Designing a nanobody against ribosomal protein bL25

The target is bL25, a protein of the large ribosomal subunit, here from Actinomycetes. The site is a patch of strands and the loops beside them, with a mix of hydrophobic, polar and charged side chains.

Target sequence, possibly one domain of the protein: MSDENRLVAAVRTEFGKGAARRARRDGQVPAVLYGHGEDPRHLNVPSREFAAILRAHGTNAVLTLDIDGKEQVALTKSVVVHPIRNYIEHADLLVIKKGEKVTVDVPVVVTGEAASGTLVAQDAATVSLEADALHIPEQIEVSVEGLEVGTQILANQLELPKGATLQADEELLIVNVVAAPTAADLEEETGEAEGETAAAPAEEGAES

Starting binder, a nanobody of 112 residues: EVQLVESGGGLVQAGGSLRLSCVASGITISDYLMAWYRQPPGNERDWVATIHEDYTSYADSVKGRFTVSRDNAKNTLYLQMNSLEPEDTATYYCWDHRDEIWGQGTLVTVSS

A model of the two together, with the target as the first chain:
């Protein structure tokens, strides 16, 4: 395997809704390649292979595009997925060069097991970082190993790879470790909705 | 539905300036790669300028004379054209690369 994330791309010669639908029917994704002062180029990329790369490396995947025998490195900036049928409708691909910095949303992955009796609530699924376009982290791992109820992890506490800088609010809540519901808590919650007989009459009893 | 409406065209003398507008509806232009194209009389449509987020680019023939910009609050794309030449005479179109939608165009005529 000489080049990971390699896609053979064809320059599109037909445009419009009909041409785009035909491309998708033929297993292609319409894409636009832009950046570095050049005319945007309209491409078709193979849908199955592109989807596999996105599953393996996330929606910020760096691609090596083969366009008419010439290689072009690009960052996946935006992917539009059909909300009902879940196929890739369109992609925006940014031409990148060595040493270029970009701002991207990077997934946050929780690892480890918190203390017994806890529930880990992840409030942010991604965090915005500025990083070298060729060294974008695929994910940021956050360990909750052994953390107790009441522990919070904020964006400024994330371990970022060398060269990446936080672009999100430093106090953004990433993870909150809370007490797991007990059987008593579940019984109380259910009972309060239906069987409460306290001085605050249930809507049913008070009405009679 | 996506709709793009260009305006601001007209007759201008060589060396003059003109600002074109493209008002968008059905999309939020700050999320989209947008472009200006132009079609000289009897010729094919040519790319002029592209804008996406903080990135802009221009065709060589207009570099230094034209500036693409946008006002996200008004959902409007602009093309500022300075030092106009007779070769800039064309119908100018706003283009949404994702939806592949054109506006109706606005005619610019540059007299010598």
């Amino acid at each position: 395997m000489s080049d990971e994330n390699r896609l053979v791309a064809a320059v599109r010669t037909e445009f419009g809704k009909g041409a785009a639908r035909r491309a998708r029917r033929d297993g292609q994704v319409p894409a636009v390649l832009y950046g570095h002062g050049e005319d945007p180029r309209h491409l078709n990329v193979p849908s199955r292979e592109f989807a596999a790369i996105l599953r393996a490396h996330g929606t910020n995947a760096v691609l090596t595009l083969d366009i008419d025998g010439k290689e072009q490195v690009a960052l996946t900036k935006s992917v539009v997925v059909h909300p009902i049928r879940n196929y890739i409708e369109h992609a925006d691909l940014l031409v990148i060069k060595k040493g270029e910095k970009v701002t991207v949303d990077v997934p946050v992955v929780v690892t480890g097991e918190a203390a017994s009796g806890t529930l880990v609530a992840q409030d942010a699924a991604t965090v915005s970082l500025e990083a070298d376009a060729l060294h974008i982290p695929e994910q940021i791992e956050v360990s909750v190993e052994g953390l107790e109820v009441g522990t919070q992890i904020l964006a400024n506490q994330l371990e970022l790879p060398k060269g990446a800088t936080l672009q999100a609010d430093e106090e953004l809540l990433i993870v909150n470790v809370v007490a797991a519901p007990t059987a008593a808590d579940l019984e109380e919650e259910t009972g309060e909705a239906e069987g409460e007989t306290a001085a605050a009459p249930a809507e049913e009893g008070a009405e009679s | 539905e996506v709709q793009l409406v260009e305006s601001g065209g007209g007759l201008v003398q060589a060396g003059g300036s003109l600002r074109l507008s493209c008002v968008a509806s059905g999309i939020t232009i700050s999320d989209y790669l947008m472009a200006w194209y132009r079609q000289p009389p009897g010729n094919e449509r040519d790319w002029v300028a592209t804008i996406h987020e903080d990135y802009t680019s221009y065709a060589d023939s207009v570099k230094g004379r034209f500036t693409v910009s946008r006002d996200n609050a008004k959902n409007t794309l602009y093309l500022q054209m300075n030092s106009l030449e007779p070769e800039d005479t064309a119908t100018y179109y706003c283009w949404d690369h994702r939806d592949e939608i054109w506006g109706q165009g606005t005619l610019v005529t540059v007299s010598s």

Every structure here is modelled, and every effect on binding is a computational judgment of that model rather than a measurement. Residues are numbered sequentially along each chain, not by an antibody scheme. All edits are to the binder, and each design is compared with the parent, the best design up to that point.

What does Y55P/H97S/I101L do? Binder Tyr55, in CDR2, lies against target Tyr34 and Gly35 and hydrogen-bonds to the backbone of His36 and Gly37. In CDR3, His97 packs and hydrogen-bonds with target His42, while Ile101 grazes Lys17.

Result: The calculation sees little difference, and the parent stays. Pro55 and Leu101 make no lasting contact, but the binder shifts, and Ser97 hydrogen-bonds to target His90 and Asp92. These new contacts may offset the lost ones.

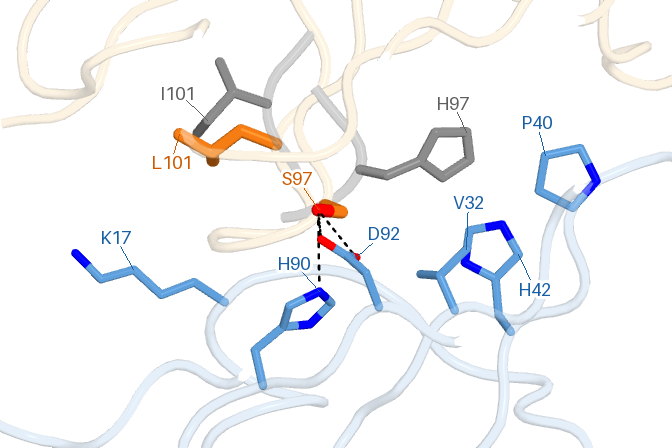
H97S and I101L near target Lys17, His42, His90 and Asp92, with old side chains gray, new ones orange and target residues blue. Here and below, any dashes link polar atoms that lie close in one sampled model; some don't hold up in repeat predictions, and the text doesn't count them.

How does Y55W/H97R/R98A fare? It replaces the same Tyr55 and His97, along with binder Arg98, which rests on target Val80.

Result: It is strongly disfavored by the calculation. No reliable pose emerges, and with three contact residues changed together, the blame cannot be assigned.

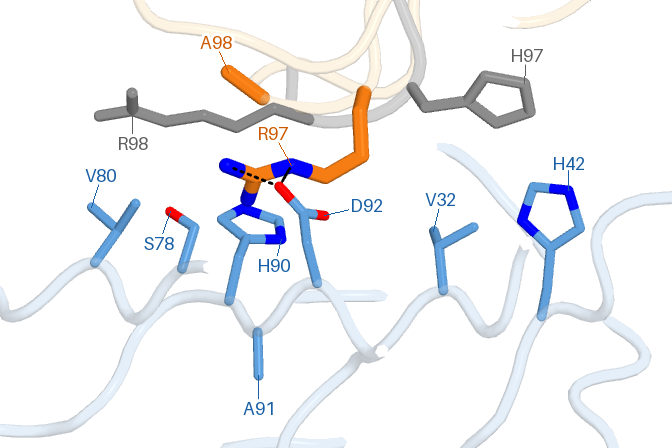
H97R and R98A with target His42, Val80, His90 and Asp92.

What about R98M alone? Methionine keeps a long side chain where binder Arg98 meets target Val80, but removes the charge.

Result: This is a predicted loss, with no dependable placement of the binder. Methionine ought to suit a valine neighbor, so arginine's charged tip may contribute something the contacts do not show.

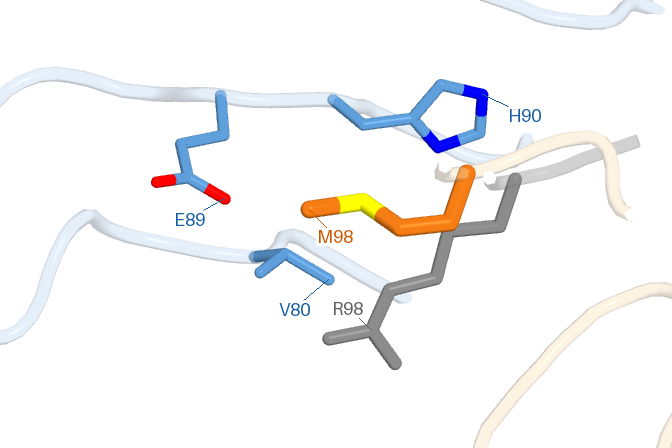
R98M beside target Val80, Glu89 and His90.

What happens with L33W/E53Y/S57T? Binder Leu33, in CDR1, packs against target Val32 and Tyr34. In CDR2, Glu53 forms a salt bridge with target Lys77, and Ser57 brushes Gly37 and Glu38.

Result: The predicted loss is large, and the model finds no convincing complex. Losing the salt bridge and fitting in a bulky tryptophan are both plausible costs, though neither is isolated.

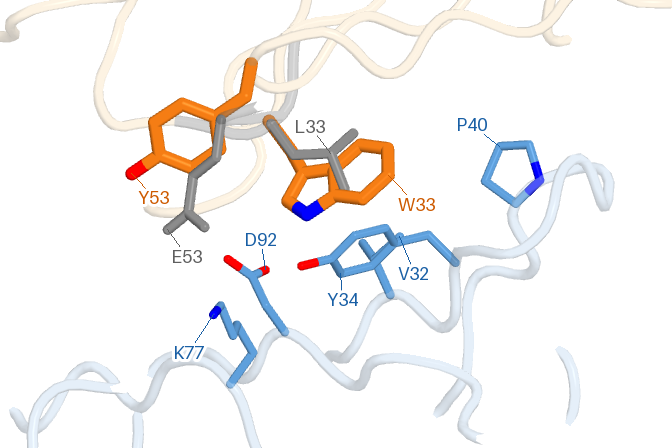
L33W and E53Y with target Val32, Tyr34 and Lys77.

And L33Y by itself? This puts an aromatic ring where binder Leu33 touches target Val32 and Tyr34.

Result: The calculation is essentially indifferent, so leucine stays. Tyr33 keeps both partners and adds packing and a backbone hydrogen bond with target Asp92. Binder Tyr32 also reaches Val80, and His52 bonds to Ser78. A ring evidently fits in this parent, but extra contacts need not improve predicted binding.

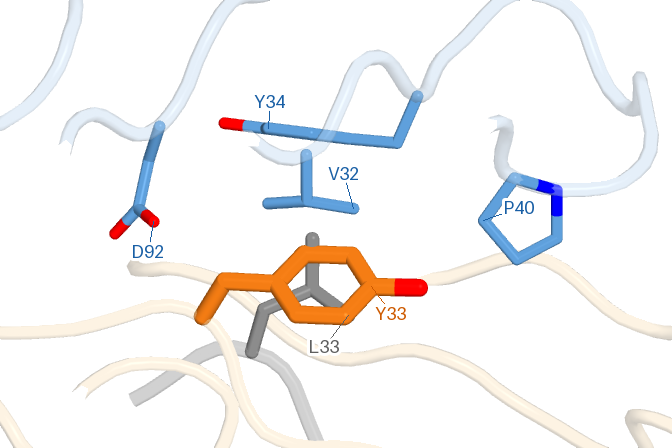
L33Y among target Val32, Tyr34, Pro40 and Asp92.

Where does H52L/S57N lead? Binder His52 sits against target Tyr34, while Ser57 only skims Gly37 and Glu38.

Result: The pair is heavily disfavored by the calculation and has no trustworthy pose. Target Tyr34 may prefer a flat ring as its partner, or asparagine may crowd the loop at Gly37.

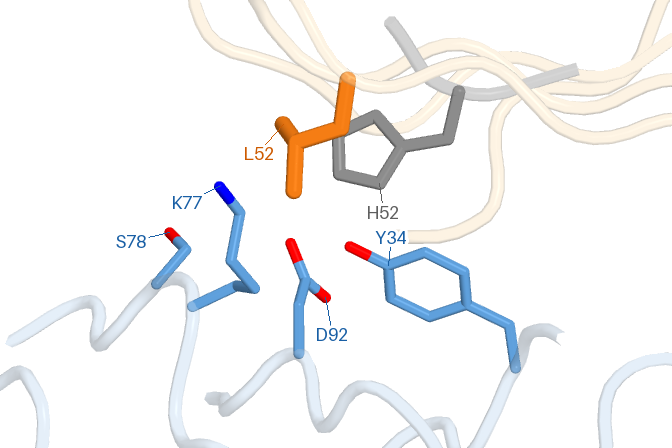
H52L with target Tyr34, Lys77, Ser78 and Asp92.

What is the effect of W95Y? Binder Trp95, at the base of CDR3, makes only glancing contact with target His42.

Result: A predicted gain makes this the new parent. Tyr95 packs against His42 and hydrogen-bonds to it, while binder His97 gives up its own packing there. Binder Tyr37 gains a hydrogen bond to target Asp39, Trp47 reaches Gly37, and Tyr55 reaches Leu94. The smaller ring and its hydroxyl probably match the histidine better and let the surrounding surfaces settle together.

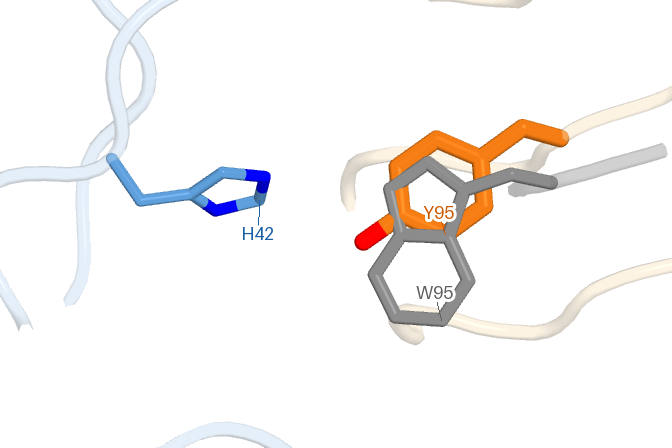
W95Y next to target His42.

How does L33V/H52F/H97Y compare? In this parent, binder Leu33 touches target Val32, Tyr34 and Asp92. His52 packs on Tyr34 and Asp92 and hydrogen-bonds to the latter. His97 lies on Val32 and Pro40 and bonds to His42.

Result: The set is favored by the calculation, and all three edits carry forward. Val33 keeps leucine's partners, Phe52 keeps only Tyr34, and Tyr97 packs against Val32, Pro40 and His42. Binder Thr50 now meets target Pro40 and Tyr55 bonds to the Gly35 and Gly37 backbone, while Tyr37 and Ser57 lose hydrogen bonds. Better hydrophobic packing could explain the gain, but no single edit can claim it.

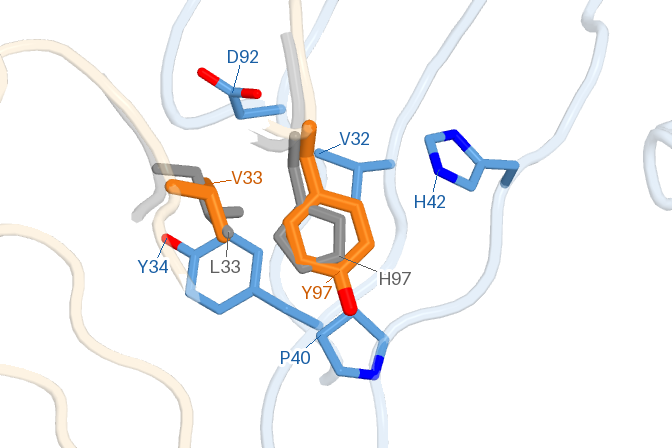
H97Y and L33V with target Val32, Tyr34, Pro40, His42 and Asp92.

What comes of S30R/S57G? Binder Ser30, in CDR1, has no regular partner on the target, and Ser57 rests against target Gly37.

Result: This is a predicted gain, and the design becomes the parent. Arg30 stays clear of the target, Gly57 only brushes Gly37, and binder Tyr55 loses its bond to Gly35. The contacts do not explain the improvement. Glycine might ease the fit of CDR2, but arginine's part is unknown.

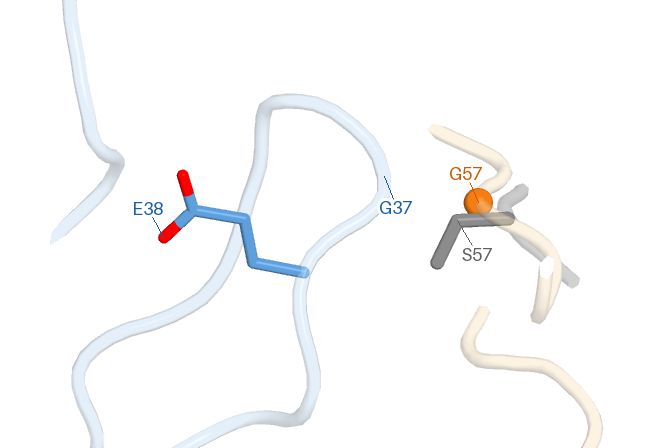
S57G beside target Gly37 and Glu38.

What does E100Y change? Binder Glu100, in CDR3, forms a salt bridge with target Arg12, packs against Phe15 and His42, and hydrogen-bonds to the Gly16 backbone.

Result: Predicted binding is about level, and glutamate is retained. Tyr100 hydrogen-bonds to Arg12 and packs against it, Phe15, Gly16, Ala20 and His42. The broader packing seems to compensate for the missing charge pair.

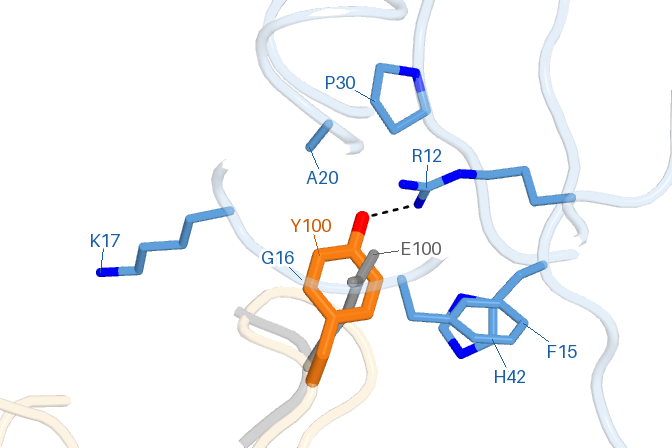
E100Y with target Arg12, Phe15, Gly16, Ala20 and His42.

What about Y97W/E100K? This enlarges binder Tyr97, which covers target Val32, Pro40 and His42, and reverses the charge that pairs with Arg12.

Result: The calculation strongly disfavors it and cannot place the binder with confidence. Lysine facing arginine should be repulsive, although the tryptophan may contribute too.

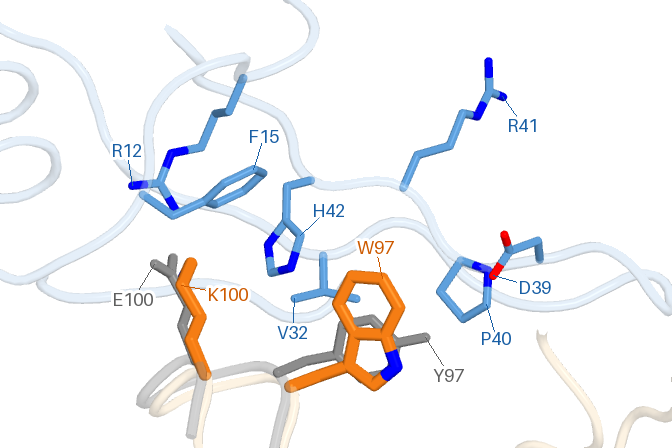
Y97W and E100K with target Arg12, Phe15, Val32, Pro40 and His42.

How does V33P fare? Binder Val33 sits against target Val32, Tyr34 and Asp92, and proline is similar in size.

Result: A large predicted loss follows, with no reliable pose. Leucine, tyrosine and valine have all been accommodated here, which points to the backbone. Proline lacks an amide hydrogen and restricts the chain, so it may distort the end of CDR1.

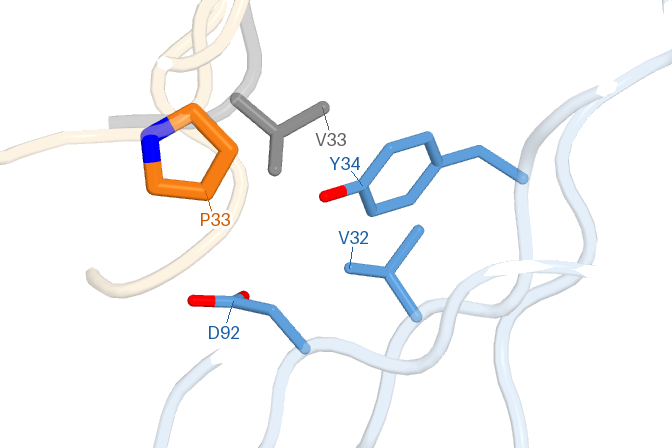
V33P with target Val32, Tyr34 and Asp92.

What happens with V33Y/Y58H/Y95Q? Alongside Val33, this replaces binder Tyr58, which grazes target Gly37, and Tyr95, which packs and hydrogen-bonds with His42.

Result: It is sharply disfavored by the calculation, and no convincing complex forms in the model. Tyr33 was tolerated earlier, making the loss of the ring at 95 a reasonable suspect. However, the binder now has larger residues at 52 and 97, so Tyr33 may no longer fit.

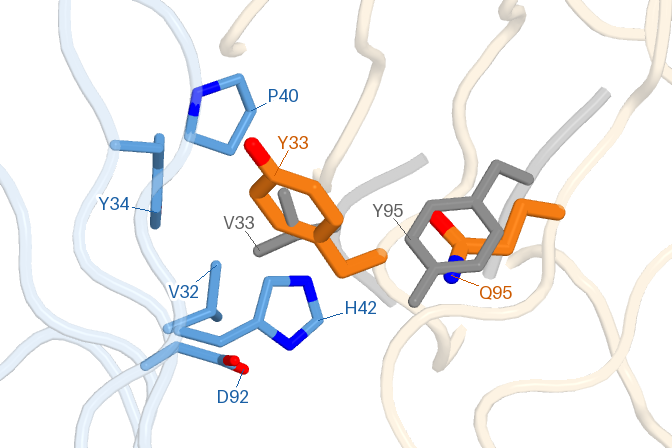
V33Y and Y95Q with target Val32, Tyr34, His42 and Asp92.

Where does D31H/R98S land? Binder Asp31 has no persistent target contact, while Arg98 now lies across target Val80 and His90.

Result: The calculation gives a predicted loss. His31 makes no contact either, and Ser98 keeps His90 but no longer reaches Val80. Binder Glu100 adds packing on Gly16. Together with the methionine result, this suggests that both arginine's reach and its tip matter, though D31H could share the blame.

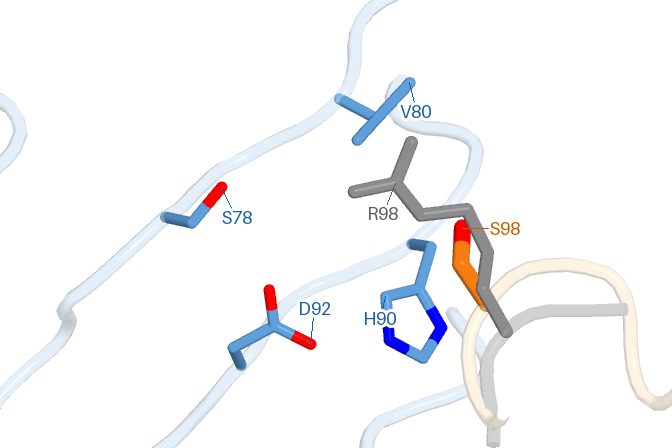
R98S with target Ser78, Val80, His90 and Asp92.

What is the effect of Y32R/Y97H? Binder Tyr32 has no steady partner in this parent. Tyr97, on target Val32, Pro40 and His42, returns to its starting identity.

Result: The calculation rates the two designs about equally, and the parent is kept. Arg32 stays off the target. His97 keeps tyrosine's packing and adds a hydrogen bond to His42, while binder Phe52 picks up Asp92. Either ring appears adequate, hinting that the earlier triple edit owed more to positions 33 and 52.

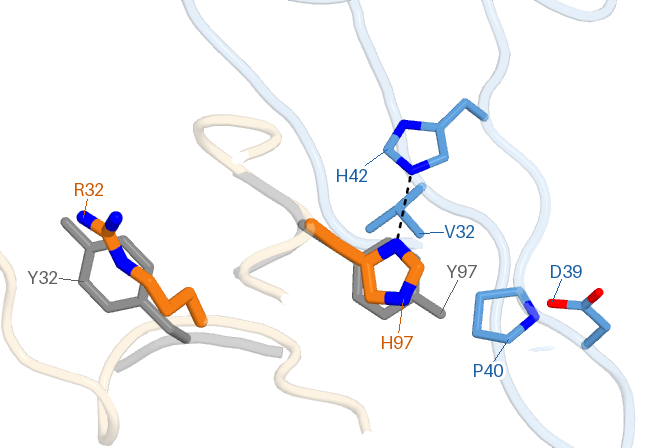
Y97H and Y32R with target Val32, Asp39, Pro40 and His42.

And Y97W alone? Only the ring covering target Val32, Pro40 and His42 changes.

Result: It is disfavored by the calculation. Trp97 keeps those partners and also touches target Arg41, so the double ring may simply be too bulky for a good fit. The loss is smaller than with Y97W/E100K, implying that the lysine did additional harm.

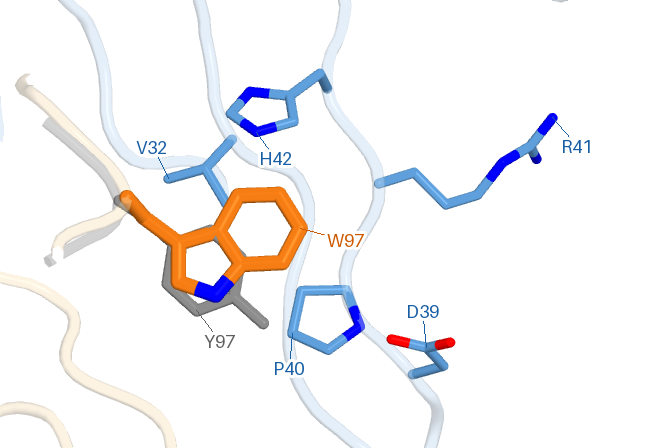
Y97W with target Val32, Pro40, Arg41 and His42.

What does D54N/Y55F/Y95L do? Binder Asp54 just reaches target Thr103. Tyr55 packs on Tyr34 and Gly35 and bonds to the His36 and Gly37 backbone, and Tyr95 engages His42.

Result: The predicted loss is large, and the binder has no dependable pose. Both tyrosine hydroxyls disappear, as does the ring at 95, which could weaken two parts of the modelled interface at once. The individual effects remain unresolved.

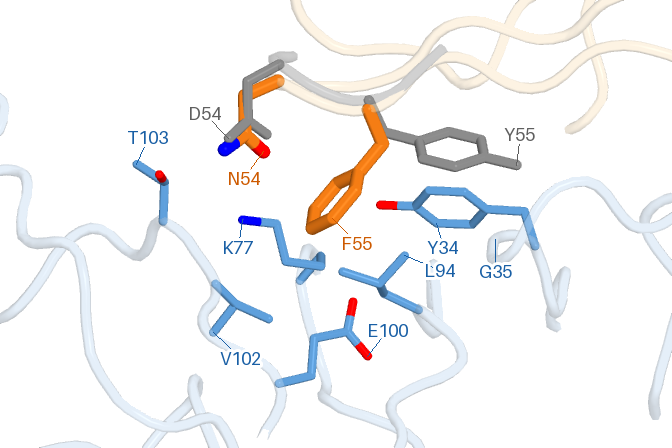
Y55F and D54N, laid onto the parent's pose, with target Tyr34, Gly35, Lys77 and Thr103.

The best design overall carries S30R/L33V/H52F/S57G/W95Y/H97Y. The calculation favors it far above the start, and its interface is confidently modelled.

Final sequence: EVQLVESGGGLVQAGGSLRLSCVASGITIRDYVMAWYRQPPGNERDWVATIFEDYTGYADSVKGRFTVSRDNAKNTLYLQMNSLEPEDTATYYCYDYRDEIWGQGTLVTVSS

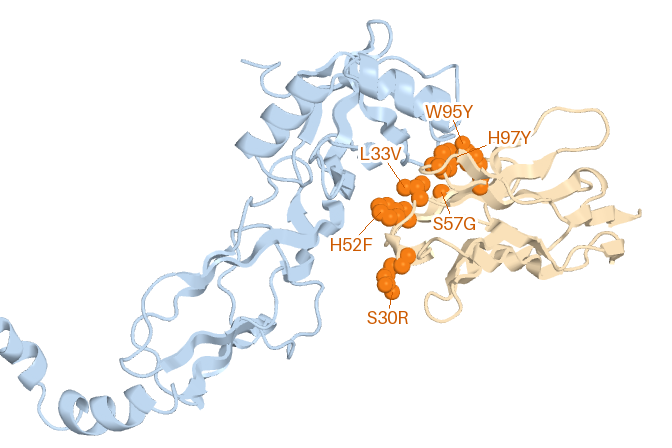
The final complex, with the target pale blue, the binder pale orange and side chains that differ from the start as orange spheres.

The predictions favor a binder that covers target Val32, Tyr34, Pro40 and His42 with moderately sized hydrophobic and aromatic side chains. The clearest preference is tyrosine at binder position 95, offering His42 both a ring and a hydrogen bond. Position 97 suits tyrosine or histidine, and valine at 33 with phenylalanine at 52 works well against target Tyr34. In the final model, binder Trp47 and Thr50 pack against the loop around Pro40, Tyr37 bonds to Asp39, and Tyr55 bonds to the loop's backbone. Glycine at 57 is favored together with arginine at 30, for reasons that remain unclear.

Around that center, the predictions favor keeping binder Arg98 over target Val80 and His90, and either glutamate or tyrosine at 100 facing Arg12. Binder Glu53 pairs with Lys77, though it was never changed alone. The calculation argues against proline at 33, tryptophan at 95 or 97, methionine at 98 and lysine opposite Arg12. More tentatively, it discourages serine at 98 and giving up the rings at 52 and 95.